# Mutational analysis of a minibinder against a Rubrivivax protein

The target was a C-type lysozyme inhibitor domain-containing protein from Rubrivivax.

Target sequence: MKRLVFFAPVAATACAAPTVDEIHALFACDDGRTLDVVFVPERELARLAWDGDTLELPQQRTGSGYAYSNGRVGLRGKGTELQLEIGRRVPVDCREVRRKPLAER

Starting binder: MSEEADKMLKRINFPFQHYDVERPDEQLEAFAEELRARGHAQAGDLLVEYVKKFKEENPGLEFDEIVFKAMDEVRRRLAAQ

All structures and binding outcomes described here were computed, and none was measured.

## 1. K10→R

The mutation K10→R, in binder helix 1, was predicted to improve binding. Like lysine, arginine lay against target E42 and E44, but in a shifted pose it also hydrogen-bonded to the E42 backbone. Its guanidinium group probably suited this acidic patch better. The variant became the parent, the design on which further mutations were made and judged.

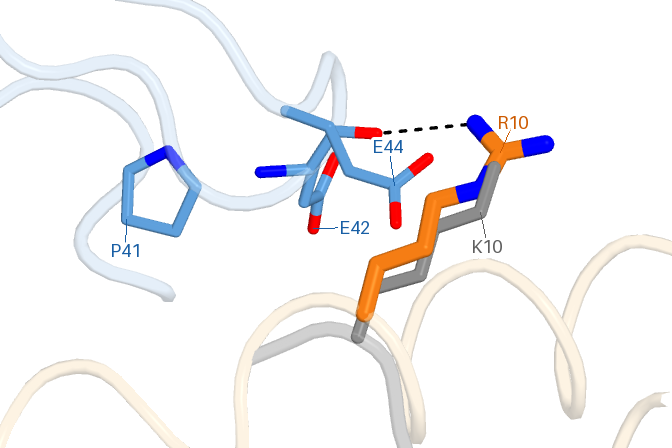
K10→R beside target P41, E42 and E44, with the old side chain gray, the new one orange and target residues blue. Here and below, any dashes link polar atoms that lie close in one sampled model; the description keeps to bonds found in a majority of the models.

## 2. E65→T

E65→T, in helix 4, ranked worse than the parent and was dropped. Threonine kept glutamate's contact with target G63 and added a hydrogen bond to its backbone, so the contacts did not explain the decline.

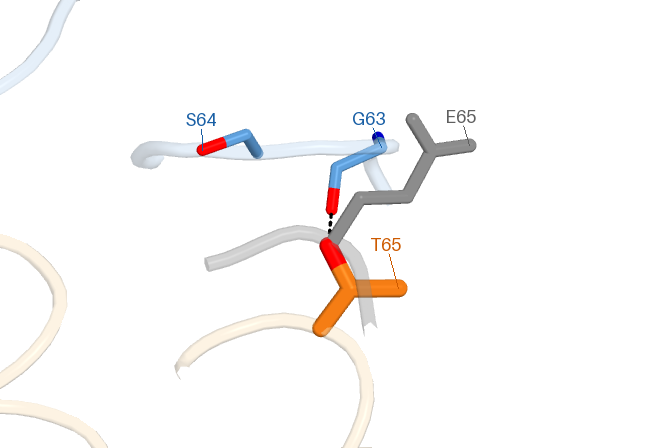
E65→T near target G63 and S64.

## 3. K7→E

With K7→E in helix 1, the design was far less likely to bind, by the model. Lysine had rested against target E42, whereas the variant could not be placed reliably. Repulsion between the two glutamates was a plausible cause, and K7 was retained.

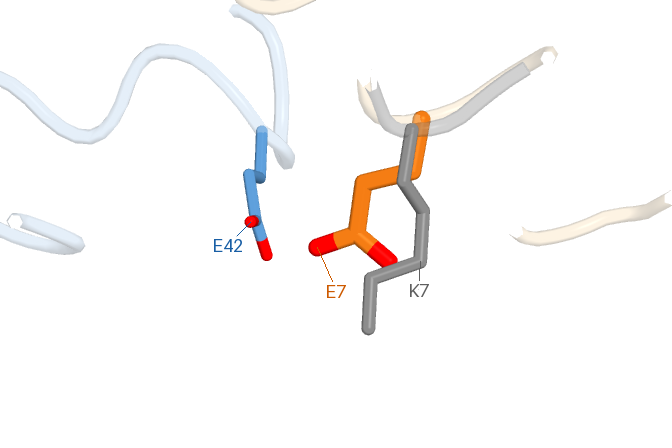
K7→E near target E42, overlaid on the parent's pose.

## 4. H18→A and E65→W

Combining H18→A in helix 1 with E65→W gave a far poorer predicted binder, which was discarded. H18 had touched target F39 and Y66, and E65 target G63, but no dependable binding mode remained. Either the missing imidazole ring or the bulky indole could have been responsible.

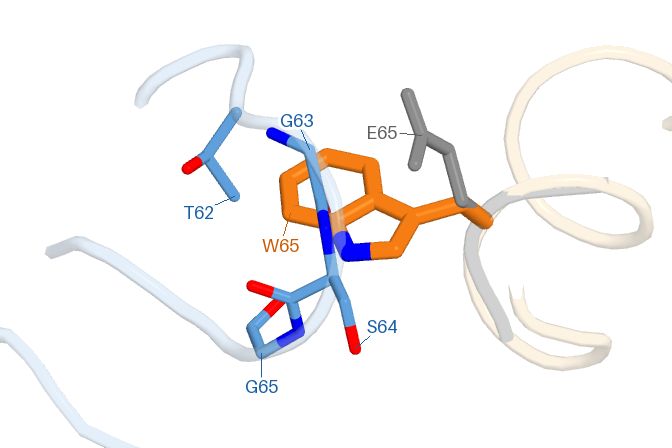
E65→W beside target residues T62 to G65, overlaid on the parent's pose.

## 5. Q17→H and D64→Q

Q17→H in helix 1 and D64→Q in helix 4 were together predicted to impair binding. Histidine still hydrogen-bonded to target G65 but lost glutamine's contacts with target Y66 and G79. Neutral Q64 reached the target T62 backbone while giving up aspartate's salt bridge to target K78 and hydrogen bond to S64. Losses at either position may have mattered, and neither mutation was kept.

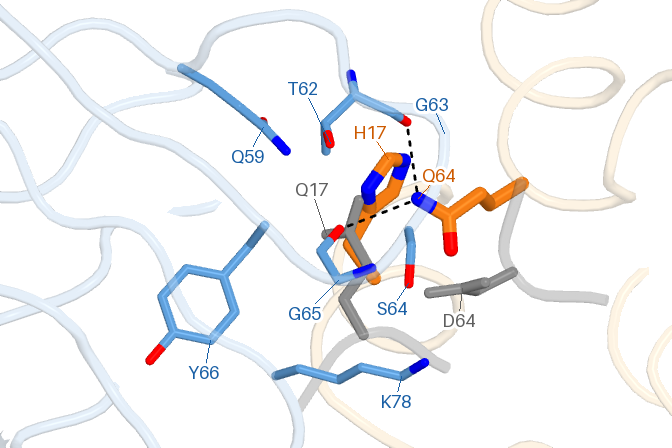
Q17→H and D64→Q among target T62, S64, G65, Y66 and K78.

## 6. N13→L and Q17→K

N13→L and Q17→K, both in helix 1, yielded a better predicted binder and the new parent. N13 had lacked a stable partner, and leucine only grazed target Q59. Lysine kept glutamine's hydrogen bond to the target G65 backbone and added others to T62 and the G63 backbone, suggesting that its long, amine-tipped chain suited this target loop. As the pose moved, binder H18 also engaged target Y68. Neither mutation was tested alone.

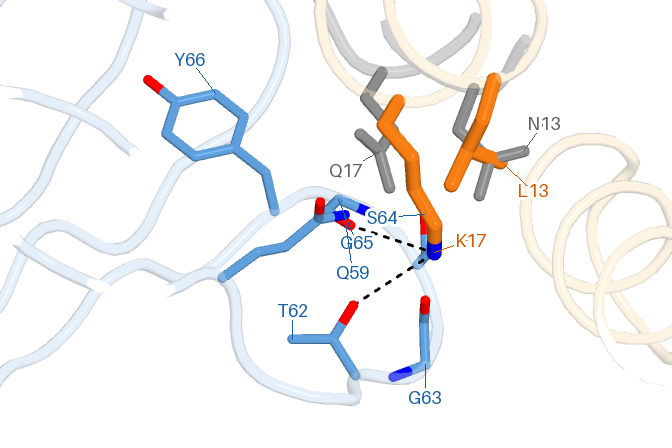
N13→L and Q17→K with target Q59 and residues T62 to Y66.

## 7. P15→F and K52→R

The variant carrying P15→F in helix 1 and K52→R in helix 3 ranked far better and became the parent. Neither position contacted the target consistently, before or after. The binder repositioned, however, and its E62 gained a hydrogen bond to target S64 and a salt bridge to target K78. Removing proline may have regularized helix 1, but the contacts did not establish this or separate the two mutations.

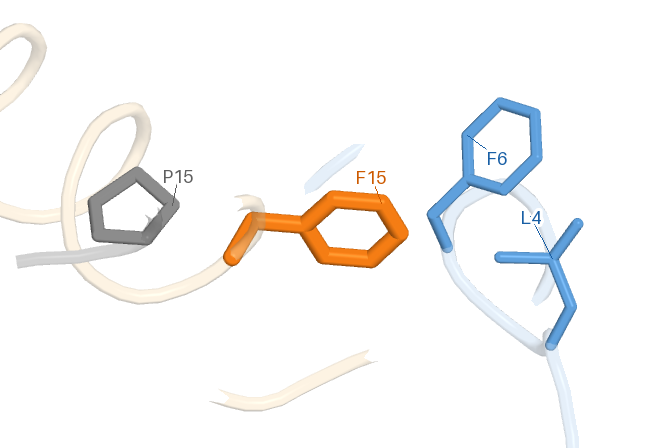
P15→F shown with target L4 and F6.

## 8. M8→W and E65→L

M8→W in helix 1, paired with E65→L, was predicted to impair binding severely. Position 8 moved from target C15 to P18 and T19, while leucine preserved glutamate's contacts with target G63 and S64. Binder K17 and E62 lost their hydrogen bonds to target T62 and S64, respectively, so a looser hold on that loop may have contributed. The parent was retained.

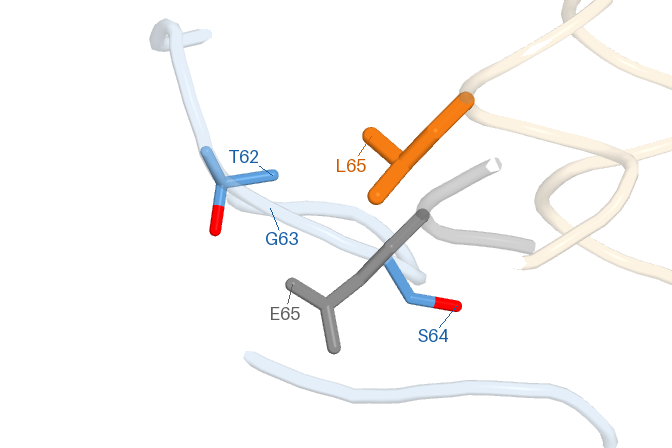
E65→L beside target T62, G63 and S64.

## 9. R11→A

The single helix 1 variant R11→A was predicted to bind worse and was set aside. Arginine had formed a salt bridge with target E42 and a hydrogen bond to the target C15 backbone. Alanine merely brushed target P41, so the loss of those polar links was the likely cost.

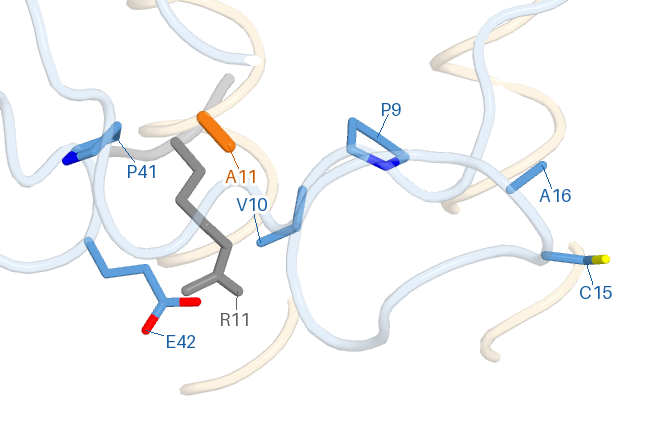
R11→A near target C15, P41 and E42.

## 10. K7→L and E22→M

K7→L with the loop mutation E22→M ranked about level with the parent and did not replace it. Leucine leaned on target E42 as lysine had, and position 22 still lacked a lasting contact. A positive charge at position 7 thus seemed dispensable, although a negative one had been poorly tolerated.

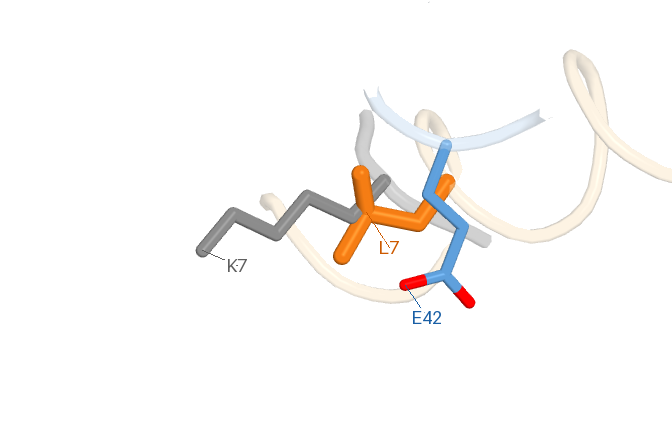
K7→L beside target E42.

## 11. H18→R and A30→P

H18→R together with A30→P in helix 2 ranked far worse and was rejected. Histidine had nestled among target F39, Y66 and Y68, hydrogen-bonding to the last. Arginine exchanged these contacts for a salt bridge to target E96. Position 30 had no persistent target contact, but proline could have disrupted its helix, leaving the cause unresolved.

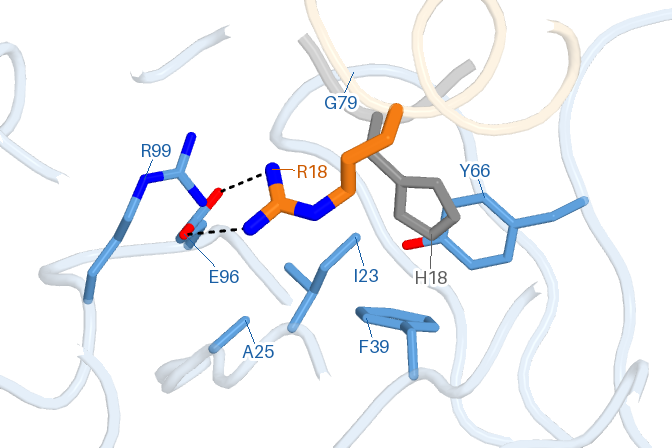
H18→R among target F39, Y66, E96 and R99.

## 12. R10→Y and R11→A

By the model, R10→Y with R11→A made binding far less likely, and both arginines stayed. Tyrosine touched target E44 but no longer E42, and alanine retained none of R11's contacts with target C15 and E42. Because R11→A alone had cost less in the same parent, R10→Y appeared to add its own penalty.

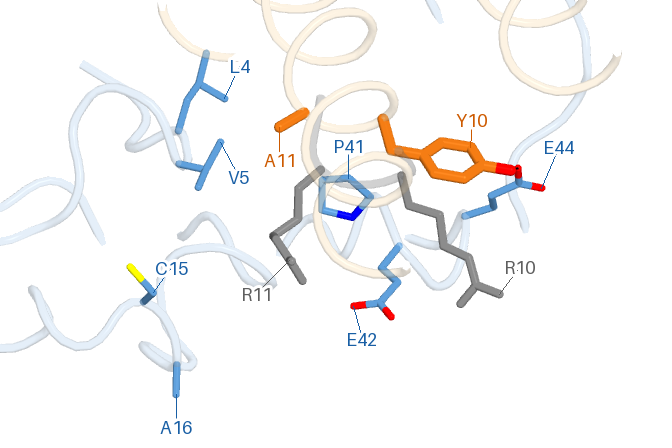
R10→Y and R11→A near target C15, P41, E42 and E44.

## 13. F15→W and E34→D

Predicted binding was essentially unchanged by F15→W with E34→D in helix 2, so the parent stood. Neither original residue had a regular partner, whereas tryptophan met target A17, P18 and A103, and aspartate skimmed A17. This added contact brought no evident net benefit.

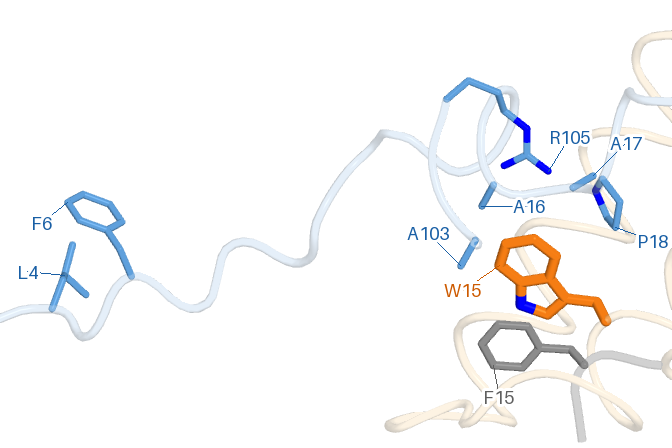
F15→W with target A17, P18 and A103.

## 14. A30→L and E65→K

A30→L and E65→K produced a much poorer predicted binder and were not carried forward. Position 30 remained unengaged, while lysine kept glutamate's contact with target G63 but lost S64. The hydrogen bonds from binder K17 and E62 to target T62 and S64 again disappeared, perhaps because the charge reversal disturbed docking at this loop.

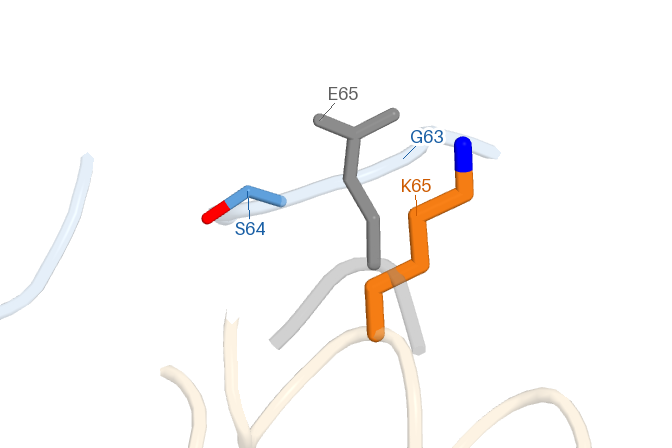
E65→K beside target G63 and S64.

## 15. H18→T and F68→E

With H18→T and the helix 4 mutation F68→E, the variant was predicted to bind far worse. Threonine retained target Y66 and hydrogen-bonded to target R99, but lost F39 and Y68. Glutamate, like phenylalanine, lay against target R61, and it added a salt bridge. The new polar bonds apparently could not compensate for removing the rings, and the parent was kept.

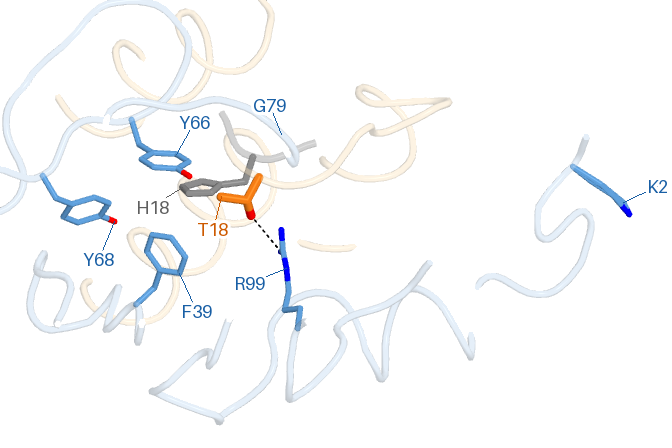
H18→T among target F39, Y66, Y68 and R99.

## 16. D64→Y and E65→L

The pair D64→Y and E65→L ranked far worse and was discarded. D64 had hydrogen-bonded to the target G65 backbone and E65 had adjoined target G63 and S64, but the variant's placement was too uncertain to interpret. Hydrophobic side chains probably suited this polar stretch of backbone poorly.

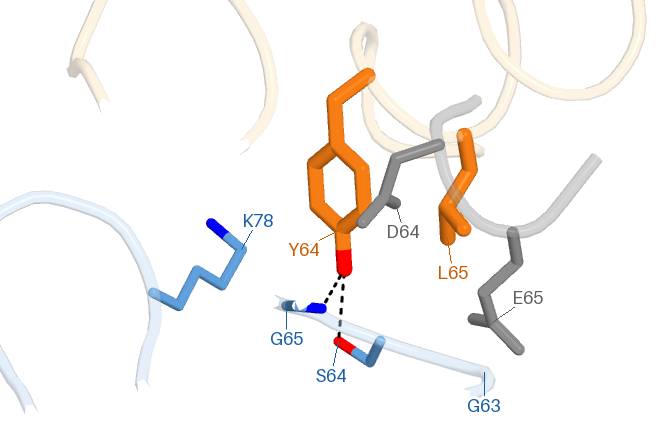
D64→Y and E65→L near target G63, S64, G65 and K78.

## The resulting design and the target's preferences

The best design came from variant 7 and carried K10→R, N13→L, P15→F, Q17→K and K52→R. It ranked far better than the starting binder, and its interface was predicted with confidence.

Final binder: MSEEADKMLRRILFFFKHYDVERPDEQLEAFAEELRARGHAQAGDLLVEYVRKFKEENPGLEFDEIVFKAMDEVRRRLAAQ

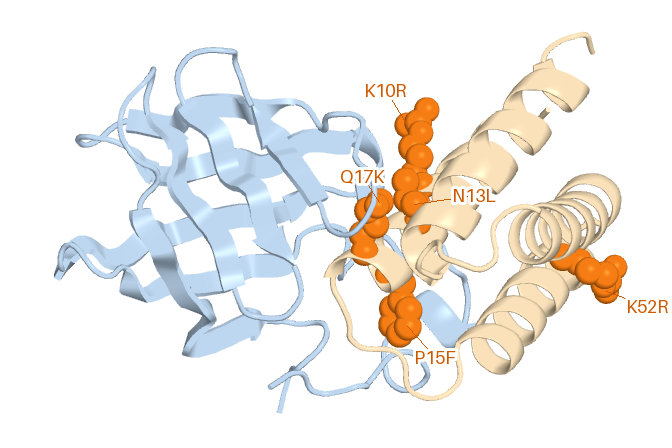
The final complex, with the target pale blue, the binder pale orange and side chains that differ from the start as orange spheres.

Along binder helix 1, the predictions favored arginines at 10 and 11 facing target E42, and histidine at 18 among target F39, Y66 and Y68. Binder F14, never varied, covered target I23, F39 and P41. Lysine at 17, donating hydrogen bonds to the target T62 to G65 loop, and an aromatic residue in place of proline at 15 were also favored, although positions 15, 17 and 18 were only changed alongside others.

Elsewhere, the preferred models set acidic binder residues 62, 64 and 65 against that same loop, with binder F68 and D72 on target R61 and binder R75 paired with target E44. The predictions disfavored glutamate at binder position 7, alanine at 11, and every variant that replaced H18, D64 or E65, even when the replacement formed a new bond.